# Designing a minibinder for 7-methyl-GTP pyrophosphatase

The target is 7-methyl-GTP pyrophosphatase from Photobacterium profundum.

Target sequence: MTQPLLLASTSPFRKVLLDKFQYPFETANPNTDESSFSGESAEALVQRLAEQKAKACGNNYPEHLIIGSDQVCVINGKIIGKPHTVENACLQLKAASGQIVTFYTGLCLYNAKTGQSDVICEPFHVHFRQLTEQEIERYIEREMPLYCAGSFMCEGLGIALFNKLEGRDPNTLIGLPLIALREMLEKQGISIL

Starting binder, 65 residues: SFLEFLERLVVKSKRIVEDLERRLARLERDGKDPREALRVRAYLQYMRWYHTGVTEEYERVKAAQ

Here is the predicted structure of the unmutated complex.
């Protein structure tokens, strides 16, 4: 019998992404510490946190395949968090203007029954065009993107900010690498199709 | 001004939250489109968070002027 699937996340956006598979799953709050280590690269951070989130649910879901994920936004070599304020959102978009903004998304599929853990980091590169201050304010007013690190959302008006999107999977940019997850699930005996 | 920009965001986000609340209530009452209900619920959670945050920022900036 195939193992049940759990998403170790309370993110409503990740739940919507995973629902694209039309495959039943449960959700749980991993309640993990998301602090970075000193000197930790973006790639190492997201892989570690994705695995920690998945494993944190293992004791309560010992028969499950458990999905963990984490994402950071990098502008000019620095990890950038959610803006928290409109003023910081303006500053983040000014910093992104004319730059390549890279999202690193960690993905872990943890088999709580076997103890097997499969972890990757998938990058996605967003090439921003030059933006005026007026364009930045108009974008923020229309899309209100304060939940997103980097202060933009690609699945809507955010497309008007870019010269190019570069990556394997547009769902990776949103927060969950679905093409990679399908491959991981296949290795564990779950075929989405 | 920045305060006026924030005020527009407060007003707009409140209206969106109210519209989403009405839409979600209809979708859950109907029960015929659970994927749309899931999408609307996800966005409503976000817009409530957004509206709270922008309102707090507006009040903080207003108090500093």
């Amino acid at each position: 019998m195939t193992q049940p699937l759990l998403l170790a996340s309370t993110s409503p956006f990740r739940k919507v992404l995973l629902d694209k598979f039309q495959y039943p799953f449960e959700t749980a709050n991993p309640n993990t510490d998301e602090s970075s280590f000193s000197g930790e690269s973006a790639e190492a951070l997201v892989q570690r946190l994705a695995e920690q989130k998945a494993k944190a649910c293992g004791n309560n879901y010992p028969e499950h395949l458990i999905i963990g994920s984490d994402q950071v936004c990098v502008i000019n070599g620095k990890i950038i968090g959610k803006p928290h304020t409109v003023e910081n959102a303006c500053l983040q978009l000014k910093a992104a203007s004319g730059q390549i903004v890279t999202f690193y998304t960690g993905l872990c599929l943890y088999n709580a029954k076997t103890g097997q853990s499969d972890v990757i980091c998938e990058p996605f590169h967003v090439h921003f065009r030059q933006l005026t201050e007026q364009e930045i304010e108009r974008y923020i007013e229309r899309e209100m993107p304060l939940y997103c690190a980097g202060s933009f959302m690609c699945e809507g008006l955010g497309i008007a900010l870019f010269n190019k999107l570069e990556g394997r999977d547009p769902n990776t940019l949103i927060g969950l690498p679905l093409i990679a997850l399908r491959e991981m699930l296949e290795k564990q005996g779950i075929s989405i199709l | 001004s920045f305060l006026e920009f924030l005020e527009r965001l407060v007003v707009k986000s409140k209206r969106i939250v109210e519209d989403l609340e009405r839409r979600l209530a209809r979708l859950e009452r109907d029960g015929k489109d659970p994927r749309e209900a899931l999408r609307v619920r996800a966005y409503l959670q976000y817009m409530r968070w957004y509206h709270t945050g922008v309102t707090e920022e507006y009040e903080r900036v207003k108090a500093a002027q």

The site includes target helices carrying Pro12, Asp19, Val86 and Glu141, and a target loop bearing Met144, Leu146 and Tyr147. The binder faces it with two helices. All structures and binding outcomes here are computed predictions, not measurements.

Each trial makes substitutions in the incumbent, the best design so far. Residues belong to the binder unless marked as the target's.

## Helix 2 and its neighbours

Problem 1. Ala42 rests on target Pro12, and Met47 on target Met144. Does A42L with M47W improve predicted binding?

Solution. No, it makes predicted binding worse. Leu42 finds no lasting partner, Trp47 only grazes target Arg142, and Ile16 loses target Met144. The larger side chains may fit poorly here.

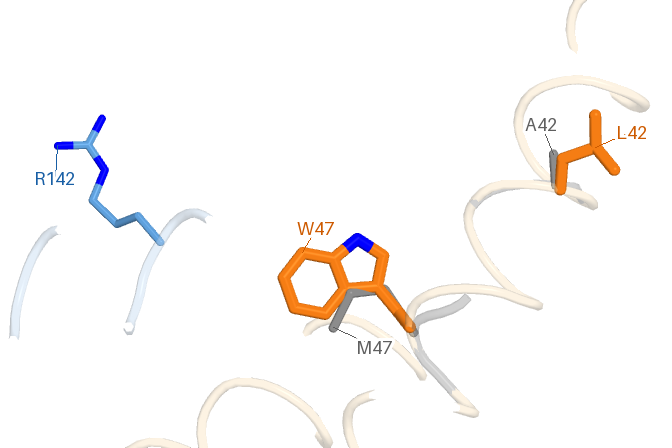
M47W and A42L near target Arg142, with the old binder laid onto the new pose, old side chains gray, new ones orange and target residues blue. The close-ups each come from a single predicted structure, whose polar contacts are dashed; the discussion ignores those that don't recur across predictions.

Problem 2. Lys12 hydrogen-bonds to the backbone of target Glu141. Arg35 forms a salt bridge with target Asp19 and a hydrogen bond with target Gln22, while Leu38 touches that same aspartate. Is K12E with R35Q and L38I a predicted gain, loss or neutral change?

Solution. Neutral, so the incumbent stays. Glu12 lies against target Glu141 despite their like charges, and Gln35 and Ile38 make no stable contact. The contacts around target Asp19 therefore seem dispensable.

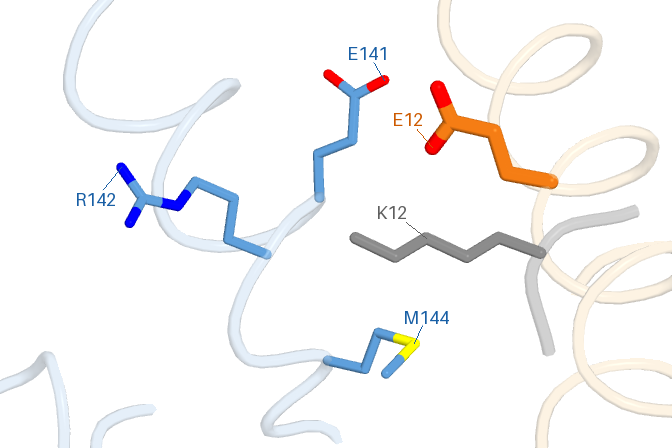
K12E beside target Glu141, Arg142 and Met144.

Problem 3. Ala42 touches target Pro12. Tyr46 lies against target Phe13 and Tyr147 and hydrogen-bonds to the target loop's backbone. Glu57 touches target Thr85 and hydrogen-bonds to the backbone of target Val86 and Glu87. Should A42L with Y46F and E57Q be considered a predicted downgrade?

Solution. Yes, a large one, and the binder has no reliable placement. Phenylalanine lacks tyrosine's hydroxyl and glutamine lacks glutamate's charge, so weakened hydrogen bonding is a plausible cause, as is the bulk of Leu42.

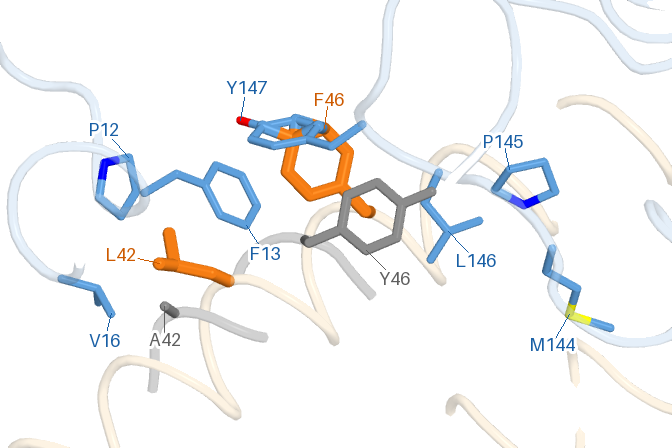
Y46F and A42L with target Pro12, Phe13, Met144 and Tyr147.

Problem 4. Y46M and E57T replace the same backbone-bonding residues, leaving Ala42 alone. Does predicted binding go down?

Solution. Yes, it goes down sharply, leaving the pose uncertain. At least one of Tyr46 and Glu57 probably anchors the binder, but the trial cannot say which.

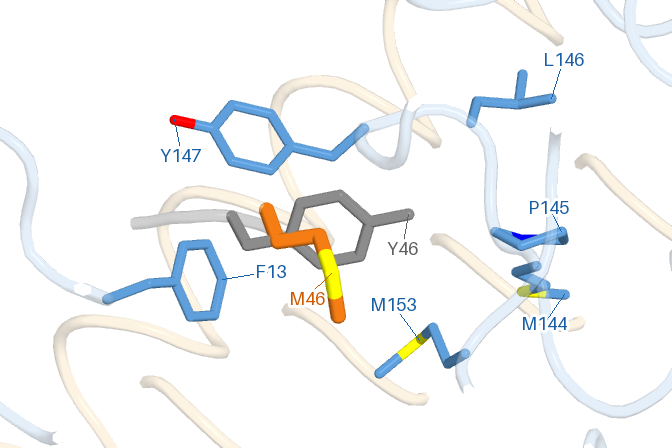
Y46M with target Phe13, Met144, Tyr147 and Met153.

## Helix 1 facing target Val86 and Glu141

Problem 5. Leu6 touches target Val86, and Arg8 forms a salt bridge with target Glu141. Does L6V with R8N improve modelled binding?

Solution. No, it makes modelled binding far worse, and no dependable pose emerges. Both side chains are shorter and may fail to reach their partners, and asparagine cannot form a salt bridge.

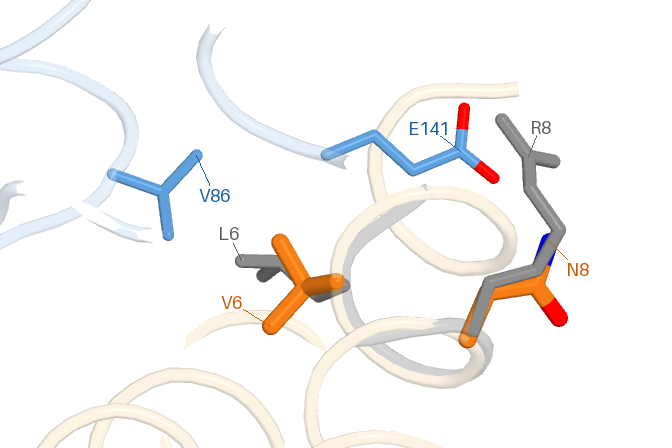
L6V and R8N with target Val86 and Glu141.

Problem 6. Phe5 nestles among target Val86, Glu137, Ile140 and Glu141, while Gln45 meets target Pro12. Would you label F5V with Q45L a gain, a loss or neutral for predicted binding?

Solution. A large loss, with the binder's position unresolved. Valine probably cannot span the surface that the ring covers, although Q45L may contribute.

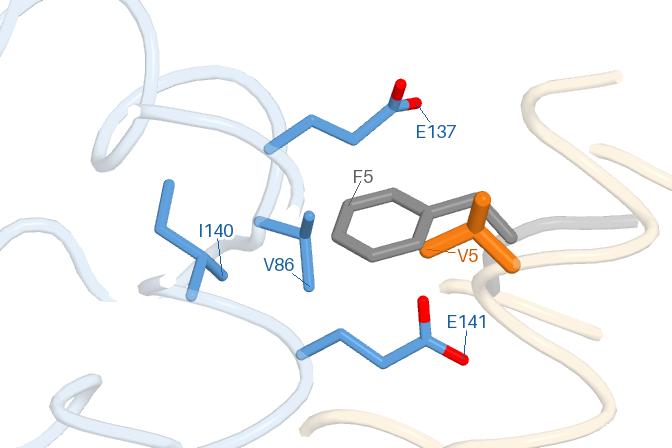
F5V with target Val86, Glu137, Ile140 and Glu141.

Problem 7. Phe5 occupies that same patch, Ile16 touches target Met144, and Ala42 touches target Pro12. Is F5H with I16V and A42R expected to be a downgrade?

Solution. Yes, a severe downgrade, without a trustworthy pose. A more polar ring, a shorter hydrophobic side chain or a bulky arginine could each disturb the fit.

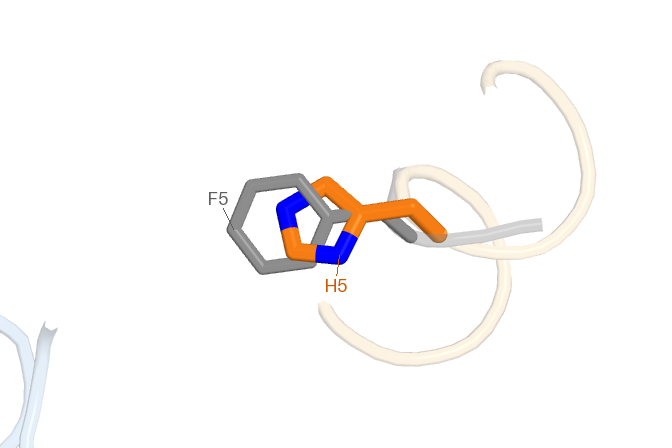
F5H, with the old binder laid onto the new pose.

## The aromatic side chains and their surroundings

Problem 8. Tyr50 lies on target Met144 and Leu146, and Gly53 has no regular partner. After Y50F and G53E, does predicted binding go down?

Solution. No, it goes up instead, and this design becomes the incumbent. Phe50 keeps the same partners, while Glu53 just brushes target His84. Removing the hydroxyl may suit this nonpolar surface, and replacing glycine may steady the helix. Neither effect is isolated.

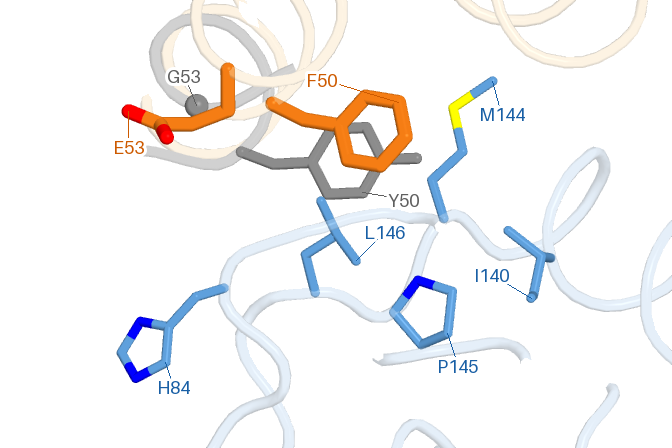
Y50F and G53E with target His84, Met144 and Leu146.

Problem 9. Phe5 now touches target Val86, Glu137 and Ile140. Lys12 meets target Met144 and the backbone of target Glu141, while Lys14 has no stable contact. Does F5N with K12R and K14Q improve predicted binding?

Solution. No, it makes predicted binding much worse, and the binder cannot be placed with confidence. Trading the ring for a small polar amide is a likely cause, though the other substitutions may share the blame.

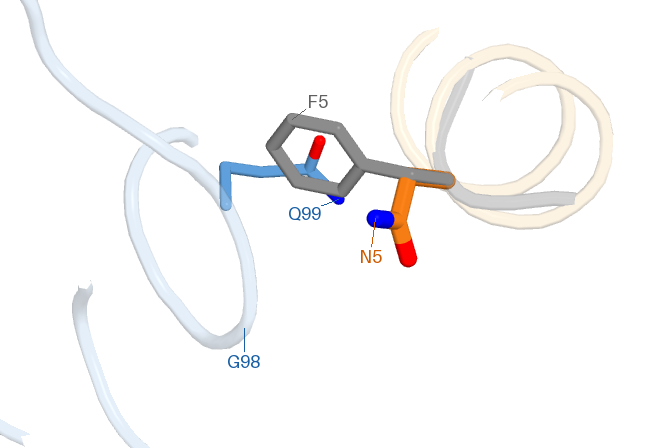
F5N near target Gly98 and Gln99, with the old binder laid onto the new pose.

Problem 10. Trp49 rests on target Leu146. Neither Lys32, in the binder's loop, nor Tyr43 has a lasting target contact. Is K32R with Y43R and W49Y a predicted gain, loss or neutral change?

Solution. A gain, and all three substitutions join the incumbent. Tyr49 touches target Leu146 and Tyr147, while neither arginine engages the target. Tyr46 adds packing against target Met144 and Cys148, and trades a backbone hydrogen bond from target Met144 to target Glu143. The smaller ring at position 49 may let the helix settle against the target loop, though the arginines could help indirectly.

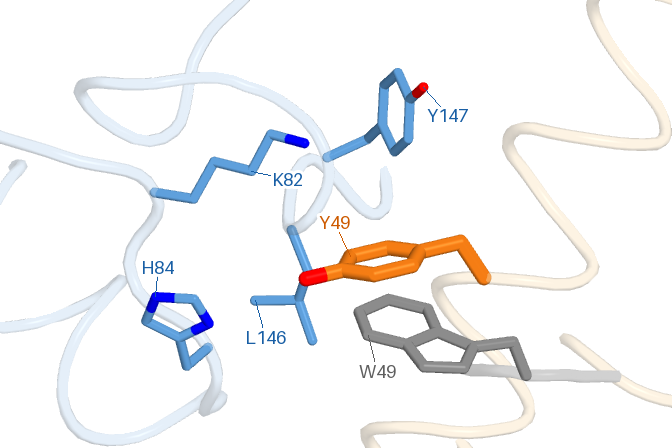
W49Y with target Lys82, His84, Leu146 and Tyr147.

Problem 11. Leu9 touches target Val86 and Glu141, Gln45 touches target Pro12, and Glu57 bonds to the backbone of target Val86 and Glu87, close to the latter's negative charge. Should L9D with Q45A and E57I count as a predicted downgrade?

Solution. Yes, a large downgrade, with no credible pose. Aspartate puts an acid where leucine lay beside target Glu141, and isoleucine's side chain cannot hydrogen-bond. Either could explain the loss.

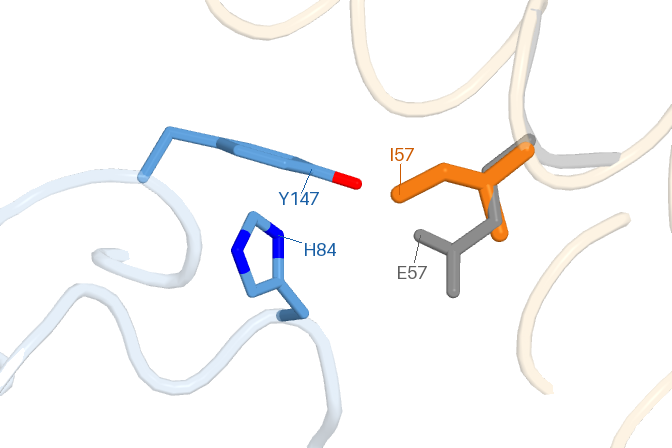
E57I near target His84 and Tyr147, with the old binder laid onto the new pose.

## The rim and the centre of the interface

Problem 12. Phe2 covers target Val86 and Glu87, and the binder's own Asp19 has no regular partner. After F2L and D19Y, does computed binding go down?

Solution. No, it stays level, and the incumbent is retained. Leu2 keeps only target Glu87, and Tyr19 stays unengaged. New contacts elsewhere, including a hydrogen bond from Gln45 to target Tyr147, bring no net benefit. The ring at position 2 seems optional.

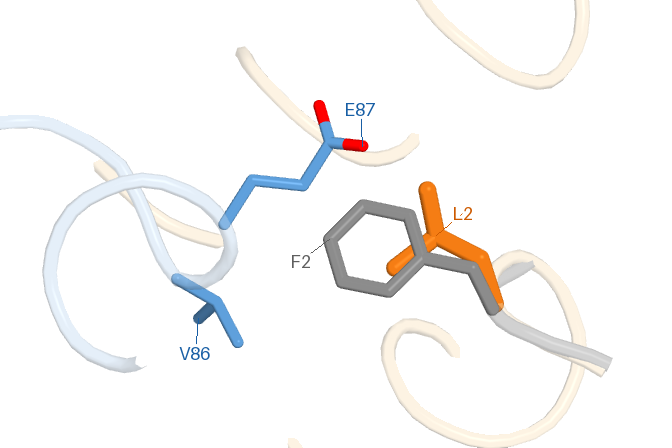
F2L with target Val86 and Glu87.

Problem 13. Phe2 again covers target Val86 and Glu87, Lys12 meets target Glu141 and Met144, and Leu38 touches target Lys15, Val16 and Asp19. Does F2L with K12R and L38M improve predicted binding?

Solution. No, it makes predicted binding far worse. The binder shifts, and although Arg12 keeps the backbone bond to target Glu141, it loses target Met144, as do Ser13 and Ile16. Met38 disengages, and Leu2 touches only target Glu87. Since F2L is tolerated in the previous trial, K12R or L38M seems the likelier cause.

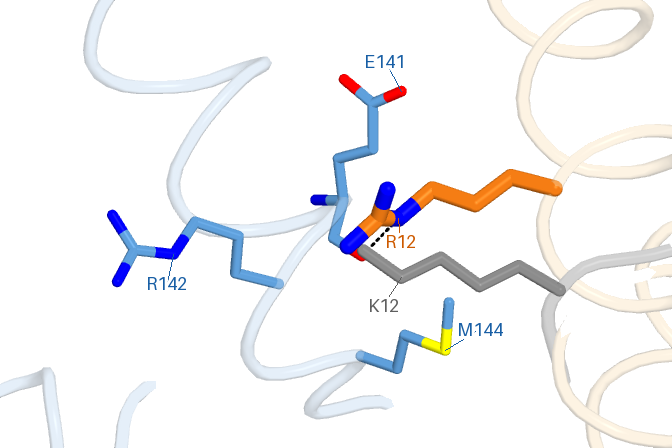
K12R with target Glu141, Arg142 and Met144.

Problem 14. Gln45 rests on target Pro12, while Lys14 and Glu36 lack stable target contacts. Would you label K14Q with E36A and Q45E a gain, a loss or neutral for predicted binding?

Solution. A slight gain, giving a new incumbent. Glu45 keeps target Pro12 and adds packing and a hydrogen bond with target Tyr147, while Tyr46 regains its backbone bond to target Met144. These bonds may explain the edge, though Gln14 and Ala36, still without partners, could act indirectly.

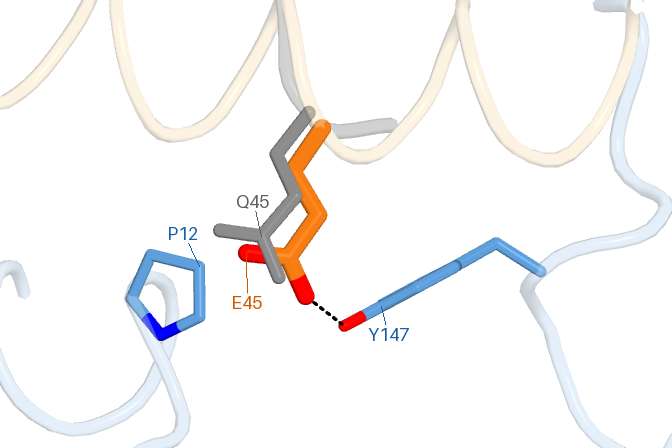
Q45E with target Pro12 and Tyr147.

Problem 15. Phe5 lies against target Val86, Glu137 and Glu141, and Lys12 still meets target Glu141 and Met144. Is F5R with K12V a predicted downgrade from the incumbent?

Solution. Yes, a steep one, with no convincing pose. Despite the nearby acids, arginine may be a poor replacement for a nonpolar ring. Valine also gives up lysine's hydrogen bond.

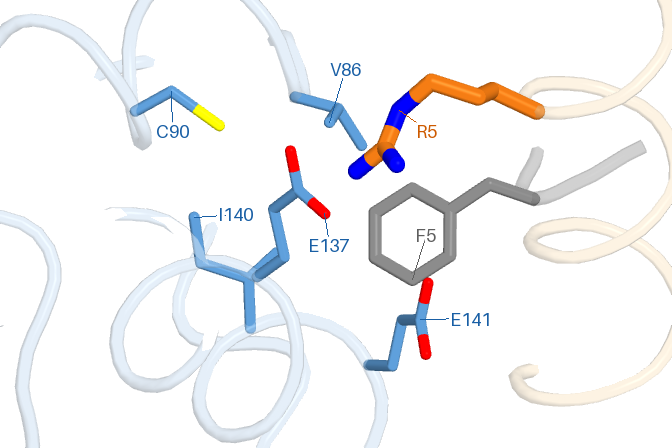
F5R with target Val86, Glu137, Ile140 and Glu141.

Problem 16. Phe5 has those same partners, Ala42 touches target Pro12, and Tyr49 touches target Lys82, Leu146 and Tyr147. After F5H, A42R and Y49W, does predicted binding go down?

Solution. Yes, it goes far down. His5 hydrogen-bonds to target Glu141 but loses target Val86, Arg42 has no lasting partner, and Trp49 keeps only target Leu146. The lost packing probably outweighs the new polar contacts.

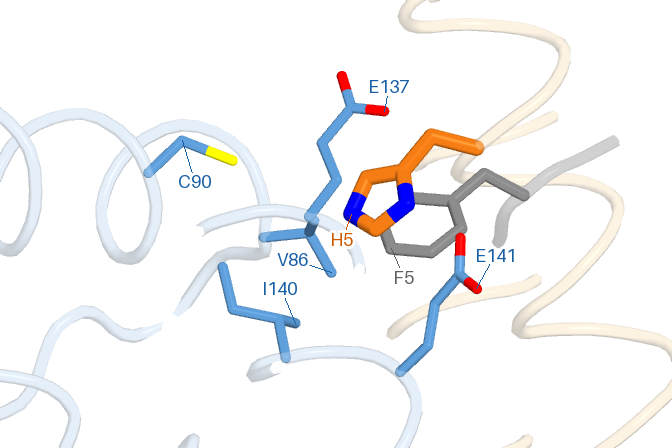
F5H with target Val86, Glu137, Ile140 and Glu141.

## The whole interface

The best design comes from trial 14 and carries K14Q, K32R, E36A, Y43R, Q45E, W49Y, Y50F and G53E. It is predicted to bind far better than the start, with a confidently modelled interface.

Final sequence: SFLEFLERLVVKSQRIVEDLERRLARLERDGRDPRAALRVRARLEYMRYFHTEVTEEYERVKAAQ

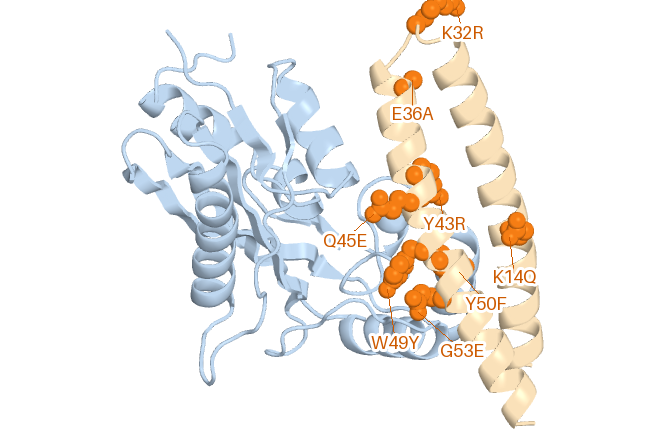
The final complex, with the target pale blue, the binder pale orange and side chains that differ from the start as orange spheres.

Because substitutions always come in groups, preferences at single positions are inferences. On helix 1, the predictions favor nonpolar Phe5, Leu6 and Leu9 around target Val86, with Arg8 and Lys12 reaching target Glu141. On helix 2, they favor aromatic Tyr46, Tyr49 and Phe50 against the target loop, with Met47 joining Ile16 from helix 1 on target Met144. They also favor a small Ala42 beside target Pro12, a hydrogen-bond acceptor such as Glu45 at target Tyr147, and bonds from Tyr46 and Glu57 to the target backbone.

Positions 2 and 35 appear more forgiving. The predictions disfavor designs that shrink Phe5 or make it polar, add bulk at position 42, loosen the packing on target Val86 and Met144 extensively, or replace the backbone-bonding side chains at positions 46 and 57.